# Mutating a nanobody against a cupin domain-containing protein

This site on a cupin domain-containing protein from Actinomycetes poses a mixed chemical problem. Its strands display arginines and a glutamate among nonpolar side chains, so a binder must cover greasy surface while accommodating both kinds of charge. The structures are predictions, and every effect on binding comes from a computed score rather than an experiment.

Target sequence: MMEKIEEPVADAVVRWHPAEQGGRRTGPPTAPVYMATAVFVLGGDDEVRPGWPGSAEQFSILLQKIGEFEDDIWTCLVGFLVPESVRPHLHPGATLLVLEGPHTVATARITTVLLPEGVE

Starting nanobody: EVQLVESGGGVVQPGGSLRLSCAASGFTLDDIWMSWVRQAPGKGPEWVSWIIDIKGYTFYADSVKGRFTISRDNSKNTLYLQMNSLRPEDTALYYCATDDFEFFRMISSSQGTLVTVSS

Backbone model:
Amino acid sequence: MMEKIEEPVADAVVRWHPAEQGGRRTGPPTAPVYMATAVFVLGGDDEVRPGWPGSAEQFSILLQKIGEFEDDIWTCLVGFLVPESVRPHLHPGATLLVLEGPHTVATARITTVLLPEGVE
Amino acid sequence: EVQLVESGGGVVQPGGSLRLSCAASGFTLDDIWMSWVRQAPGKGPEWVSWIIDIKGYTFYADSVKGRFTISRDNSKNTLYLQMNSLRPEDTALYYCATDDFEFFRMISSSQGTLVTVSS
């Protein structure tokens, strides 16, 4: 079990969707670092394509809770298993859908892009 | 029918102010995550600000922090962006948007409101 993200690349605000809107039945996760599949929201006609978001490029996102405004609205450190793969999409205001199978369980919005830990 | 209609843009001198409005219909703003996004000519969309939850917590991009204020009037179902100390780099088409998957289409379908900051 991962206790913290070793190389966080961003901060985000995360809204966990309620179960009645497809969110996790058990509520927001309790593990120190939550890992799931995520897709970037590109806007425009992308969200009307057959199979979206499941057909979109998927990334393994890591979320580490660092604060909360409500039980379902968190601030998180953000990492990815393959950070170099997200570089083209990672900017302040980027939006990700966090997926568990066919369900969107959270929406994450990037507030700040960070440098790798220990880099000046 | 869900609609977001932006207004309040215009041409202003550097250092000036504008207040943008985003009138919502077909849904209520008061517990939905709303944002302002802008797109400068020839550039991709840039997040400006969020207001989240019924309590109205606010967040800002570093480039606008201290100059812009997002707010909401639930009685008018309208989102606002007060922009002060405007700079030429704030020139852009401004949109209001939601972070809900169903409402992402509203960004691409809305007209936006143009802000031009020039001397």
């Amino acid at each position: 079990m991962m206790e913290k993200i070793e190389e966080p690349v961003a901060d985000a605000v995360v809204r966990w969707h309620p179960a009645e809107q497809g969110g996790r039945r058990t509520g927001p996760p309790t593990a120190p670092v939550y890992m799931a599949t995520a897709v970037f929201v590109l806007g425009g006609d992308d969200e009307v394509r057959p199979g979206w978001p499941g057909s979109a490029e998927q990334f393994s996102i890591l979320l580490q809770k660092i604060g909360e405004f409500e039980d379902d609205i968190w601030t998180c450190l953000v990492g990815f298993l393959v950070p170099e793969s997200v570089r083209p999409h990672l900017h302040p205001g980027a939006t990700l859908l966090v997926l568990e199978g066919p369900h969107t369980v959270a929406t994450a919005r990037i507030t700040t892009v960070l440098l790798p830990e220990g880099v000046e | 029918e869900v609609q977001l209609v932006e207004s309040g843009g215009g041409v202003v001198q550097p250092g000036g102010s504008l207040r943008l409005s985003c009138a919502a219909s077909g849904f209520t703003l008061d517990d939905i995550w709303m944002s302002w996004v802008r797109q400068a000519p020839g550039k991709g969309p840039e997040w400006v600000s969020w207001i989240i939850d019924i309590k109205g917590y606010t967040f800002y991009a570093d480039s606008v922090k201290g100059r812009f204020t997002i707010s909401r009037d639930n009685s008018k179902n309208t989102l606002y962006l007060q922009m002060n100390s405007l700079r030429p780099e704030d020139t852009a088409l401004y949109y209001c948007a939601t972070d809900d998957f169903e409402f992402f289409r509203m960004i691409s379908s809305s007209q936006g409101t143009l802000v031009t900051v020039s001397s």

Each variant is built on and compared with the template, the best design so far. Numbering is sequential along each chain. Target residues are labelled as such, and all others belong to the nanobody.

## W33D/F59W

W33 lies across target V13, V14, R15 and R109, while F59 meets target V13 and F69. The variant scores below the template, and the model cannot place it reliably. Aspartate probably covers too little surface, though the bulkier W59 may also interfere.

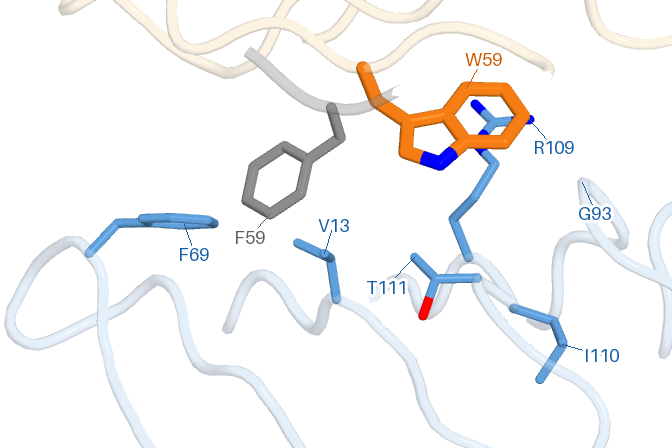
F59W near target V13, F69 and T111, with the old side chain gray, the new one orange and target residues blue. Dashes in these pictures mark polar contacts in a single prediction; only those that persist from model to model count as bonds in the text.

## I54K/E102N

Neither I54 nor E102 touches the target consistently. By the model, this variant is more likely to bind, and it becomes the template. The nanobody shifts: N102 grazes target Q21, K54 finds no stable partner, and F101 and F104 leave target L97 and V41, respectively. These contacts do not explain the gain.

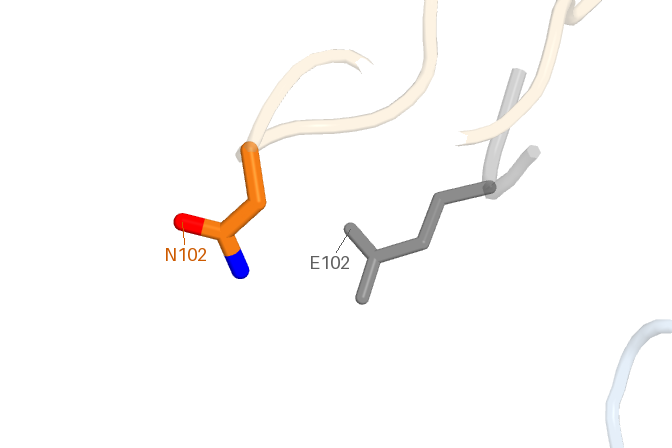
E102N, with the old binder laid onto the new pose and no target residue close enough to draw.

## W33T/Y57A

W33 rests against target R15 and R109, and Y57 lies along target F69 and E70, hydrogen bonding to the backbone of the first and also to the second. The pair scores far below the template and yields no dependable pose. Removing two large rings probably strips away too much contact surface.

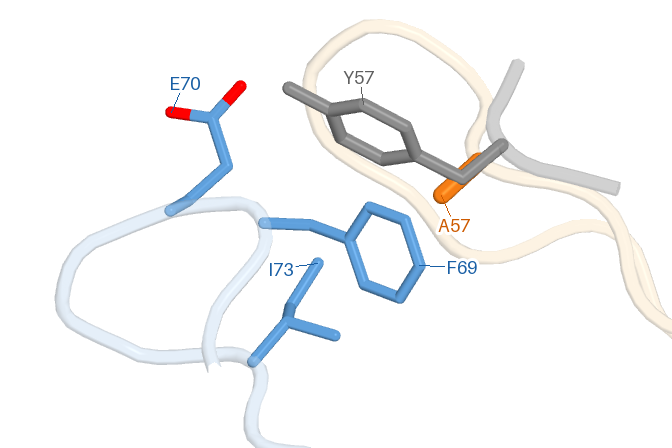
Y57A beside target F69, E70 and I73.

## D53G

D53 touches target I73 and holds its negative charge near target E70. Glycine scores above the template and is carried forward. G53 only brushes those residues, but the K54 backbone now hydrogen bonds to target E70, which loses its salt bridge with K55, and I52 reaches target R15. Relief of repulsion between two carboxylates is the likely benefit.

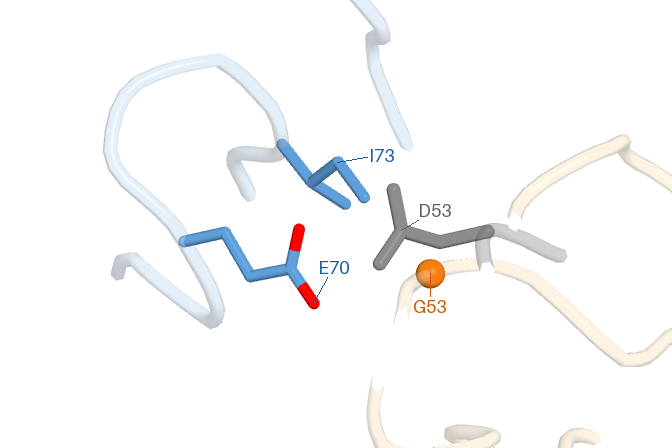
D53G beside target E70 and I73.

## I32T/G53W

I32 has no stable partner, and G53 skims target E70 and I73. The model rates the variant more likely to bind, so both mutations join the template.

Neither new residue contacts the target steadily. Elsewhere, K55 leans on target E70, Y57 hydrogen bonds to it, and F101 meets target R15, while W50 and I52 give up some contacts. The benefit may be indirect, through loop shape, and cannot be assigned to either mutation.

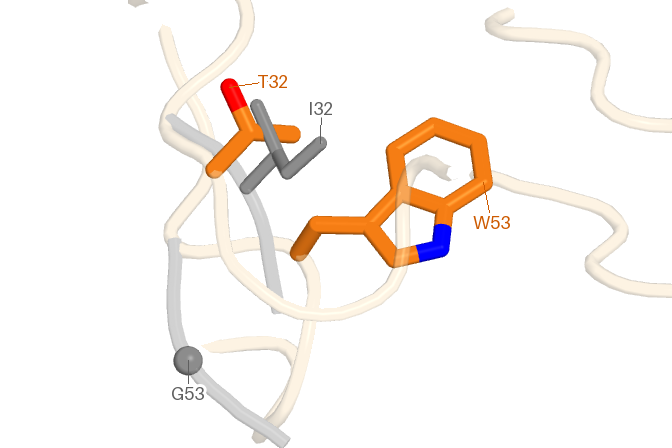
G53W and I32T, with the old binder laid onto the new pose and no target residue within drawing range.

## F101V/I107V

F101 sits against target R15, H17 and T107, whereas I107 makes no lasting contact. This variant is far less likely to bind, by the model. V101 touches target L97 and T107, and F104 loses its backbone hydrogen bond to target W52. A short, branched valine probably cannot replace a flat ring against arginine and histidine.

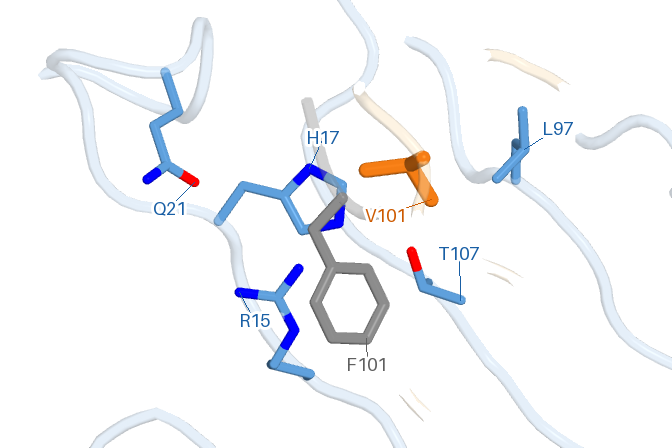
F101V among target R15, H17, L97 and T107.

## F103Y/F104H

F103 grazes target W52. F104 contacts target H17, L97 and T104, and its backbone hydrogen bonds to target W52. The variant scores about level with the template, which is retained. Y103 has no steady partner, while H104 preserves all but the target H17 contact, suggesting that a more polar ring can do similar work here.

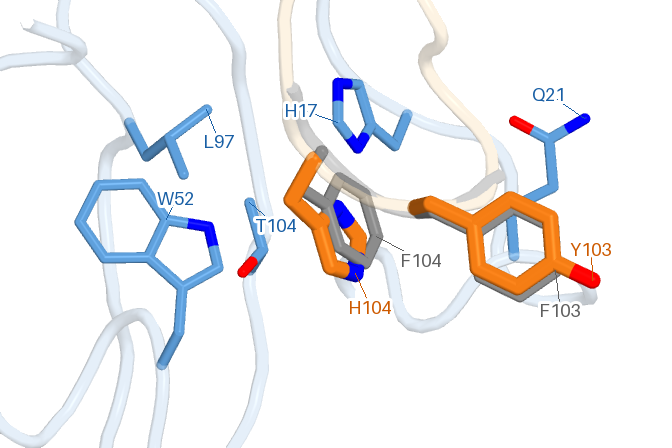
F104H and F103Y near target H17, W52, L97 and T104.

## W33Q/R105M

W33 now spans target V13, R15, T107 and R109, and R105 just reaches target V48. The result falls far below the template, with no reliable placement. Losing the broad indole is the likelier cause, since R105 makes so little contact.

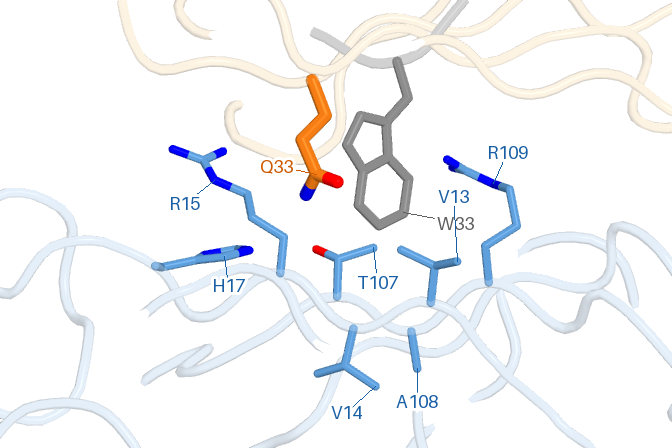
W33Q facing target V13, R15, T107 and R109.

## W50Q/I52V

W50 covers target V13 and R109, and I52 meets target I73. Predicted binding becomes far less likely, and the model settles on no trustworthy pose. Both mutations remove nonpolar surface, so either could loosen the fit against the strands.

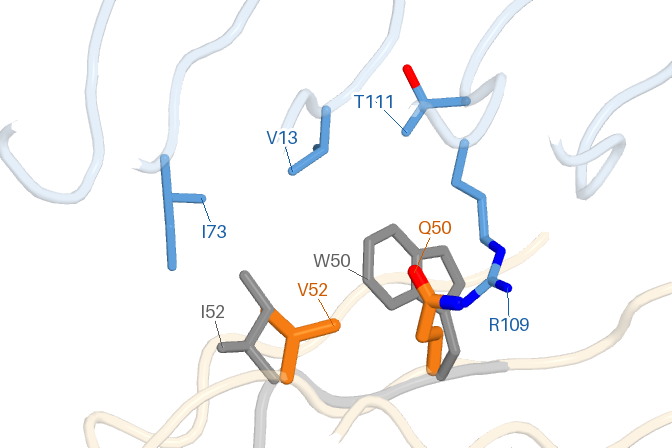
W50Q and I52V laid onto the earlier pose, near target V13, I73, R109 and T111.

## D99E/F101Y

D99 forms a salt bridge with target R109, and F101 contacts target R15, H17 and T107. The variant scores far below the template. E99 keeps the bridge, but of the three ring contacts Y101 retains only target R15. The pose moves, separating D31 and W33 from that arginine, perhaps because the longer side chains do not fit the original arrangement.

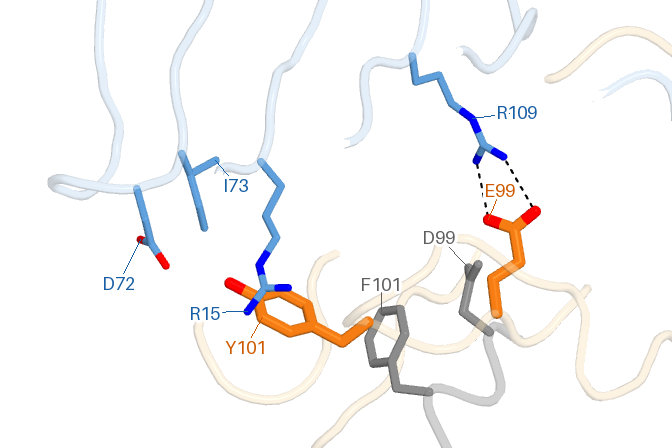
F101Y and D99E near target R15 and R109, with the old binder laid onto the new pose.

## F101W/F104P

The two phenylalanines share target H17, and the F104 backbone bonds to target W52. By the model, the variant is far less likely to bind. In a shifted pose, W101 meets target R15, H17 and Q21, P104 merely skims target W52, and D31 loses its salt bridge to target R15. Extra bulk at 101 or proline's constrained backbone could be responsible.

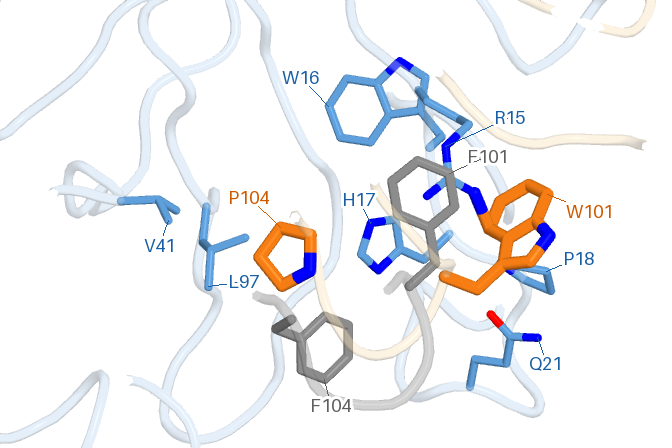
F101W and F104P near target R15, H17, Q21 and L97.

## F101Y

This mutation adds one hydroxyl to the ring lying against target R15, H17 and T107. It scores far below the template. Y101 instead contacts target H17 and Q21, and two hydrogen bonds disappear: N102 to target Q21, and the F104 backbone to target W52. The hydroxyl apparently repositions the ring and disturbs its loop, which could also account for the D99E/F101Y result.

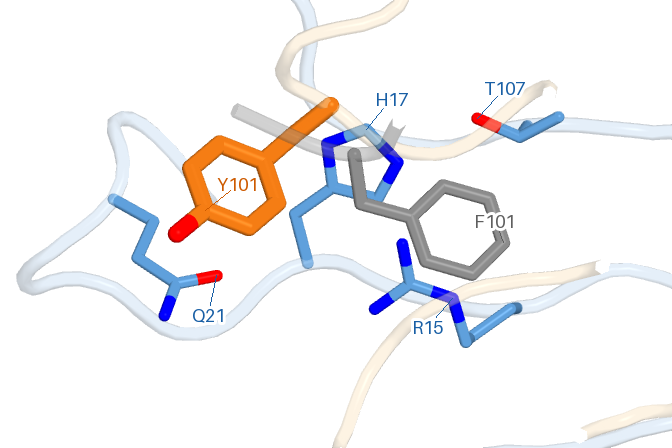
F101Y among target R15, H17, Q21 and T107.

## W33K/Y57S

W33 covers a patch that includes target R15 and R109, while Y57 touches target F69 and hydrogen bonds to target E70. The model finds binding far less likely and offers no convincing pose. Besides the loss of two rings, lysine may be repelled by the arginines.

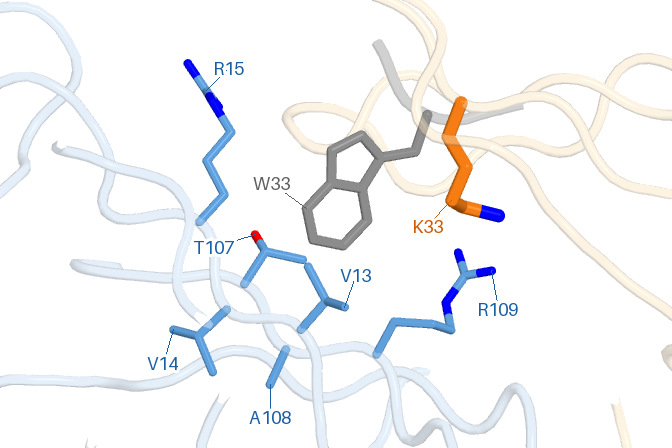
W33K facing target V13, R15, T107 and R109.

## W33T/M106E

W33 lies over target V13, R15, T107 and R109, and M106 rests on target V41. Together the mutations score far below the template. The nanobody moves, with T33 hydrogen bonding to target R109 and E106 lacking a stable partner. One polar bond seems a poor exchange for the packing lost at both positions.

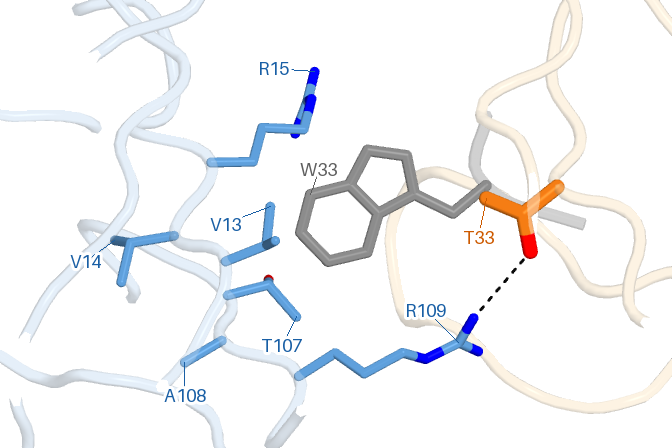
W33T near target V13, R15, T107 and R109.

## D31Q/Y57I

D31 pairs with the charge of target R15, and Y57 engages target F69 and E70. The variant is far less likely to bind, according to the model. Q31 hardly reaches the arginine, and I57 still touches target F69 but cannot hydrogen bond through its side chain. Losing either polar interaction may be costly, even though K55 gains a salt bridge to target E70.

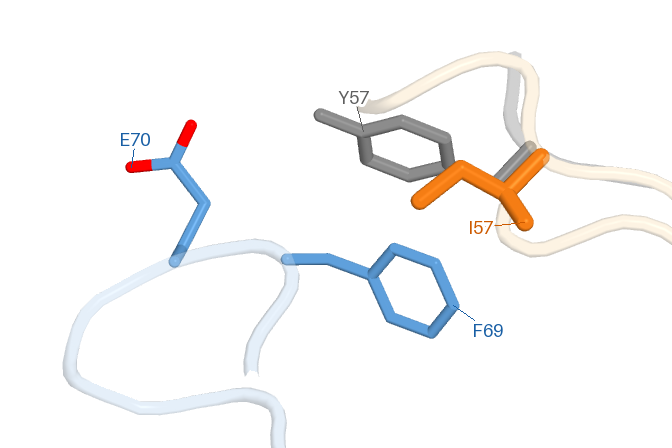
Y57I beside target F69 and E70.

## W33T/M106L

The residues replaced are again W33, over the target arginines, and M106, against target V41. The score lands far below the template's, and the pose is unresolved. Keeping 106 nonpolar brings no rescue, which points toward W33T without isolating it.

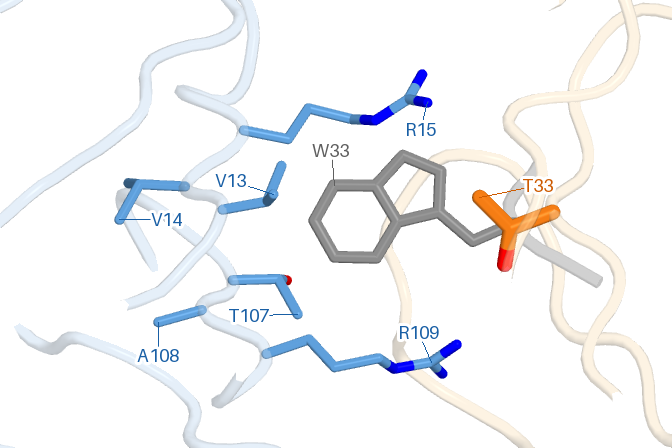
W33T opposite target V13, R15, T107 and R109.

## Y57L/F59M

Y57 and F59 both contact target F69, and F59 also reaches target V13. Modelled binding is far less likely, with no reliable complex. Nonpolar character alone seems insufficient here, since both replacements are hydrophobic but neither is flat.

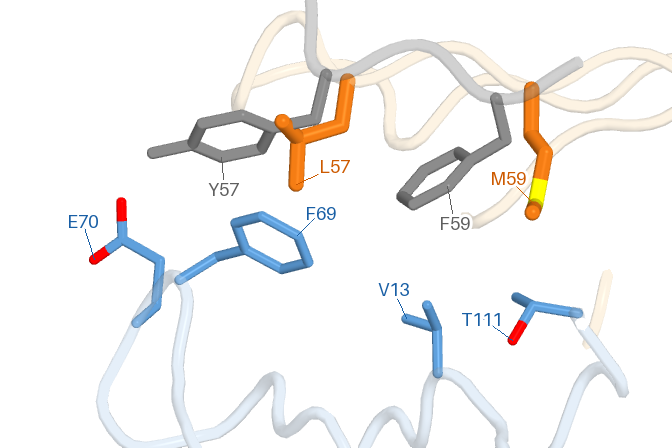
F59M and Y57L near target V13, F69, E70 and T111.

## Y57F/F59M

Here position 57 keeps its ring but sheds the hydroxyl available to target E70, while methionine replaces F59 beside target V13 and F69. This variant also scores far below the template and cannot be placed with confidence. The missing hydroxyl, the missing ring at 59, or both may be the cause.

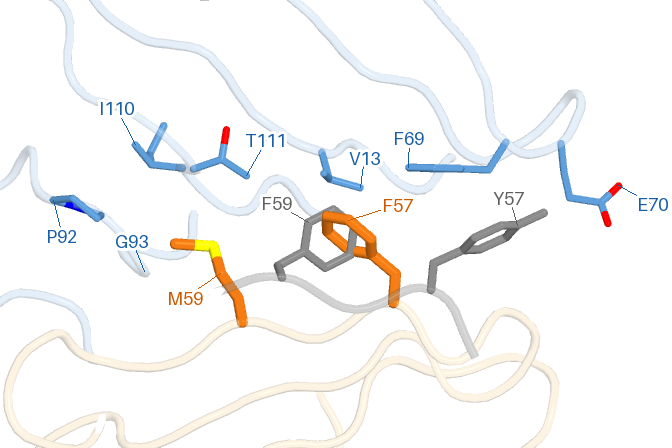
Y57F and F59M near target V13, F69 and E70.

## W33T/N102Y

W33 spans target V13, R15, T107 and R109, and N102 hydrogen bonds to target Q21. The model judges the variant far less likely to bind. In an altered pose, Y102 lies against target R15, H17 and Q21 and forms hydrogen bonds, but T33 only grazes target R109 and D31 loses its salt bridge. Extensive new contacts apparently do not compensate for those displaced.

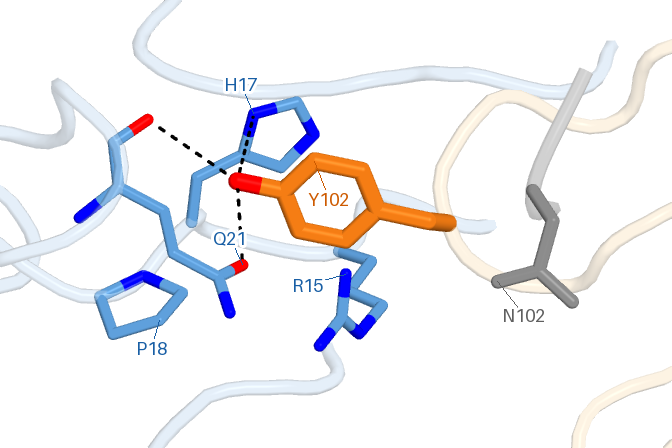
N102Y near target R15, H17, P18 and Q21, with the old binder laid onto the new pose.

## The resulting nanobody

The best design carries I32T/D53W/I54K/E102N. It scores far above the start, and its predicted interface is moderately confident.

Final sequence: EVQLVESGGGVVQPGGSLRLSCAASGFTLDDTWMSWVRQAPGKGPEWVSWIIWKKGYTFYADSVKGRFTISRDNSKNTLYLQMNSLRPEDTALYYCATDDFNFFRMISSSQGTLVTVSS

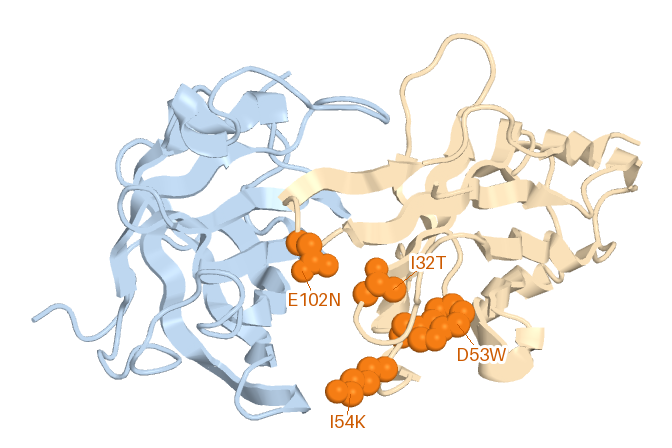
The final complex, with the target pale blue, the nanobody pale orange and side chains that differ from the start as orange spheres.

## What this target wants from a binder

The predictions favor broad rings over target V13, R15, T107 and R109, supplied by W33, W50 and F101, with the acidic D31 and D99 pairing with the two arginines. Flat aromatic faces suit arginine's planar, charged end as well as its nonpolar stem. The evidence is cleanest at 101, where tyrosine alone scores far below phenylalanine. Support for the others comes from contacts and paired mutations.

Around target F69 and E70, the model favors tyrosine at 57, phenylalanine at 59 and an uncharged residue at 53. Nonpolar W47, I52 and M106 cover target P92, I73 and V41, respectively, and N102 offers a hydrogen bond to target Q21. Position 104 appears to accept phenylalanine or histidine, both of which keep the backbone bond to target W52.

The predictions argue against placing an acid beside target E70, shrinking the central aromatic residues, enlarging F101, or trading established packing for new contacts elsewhere.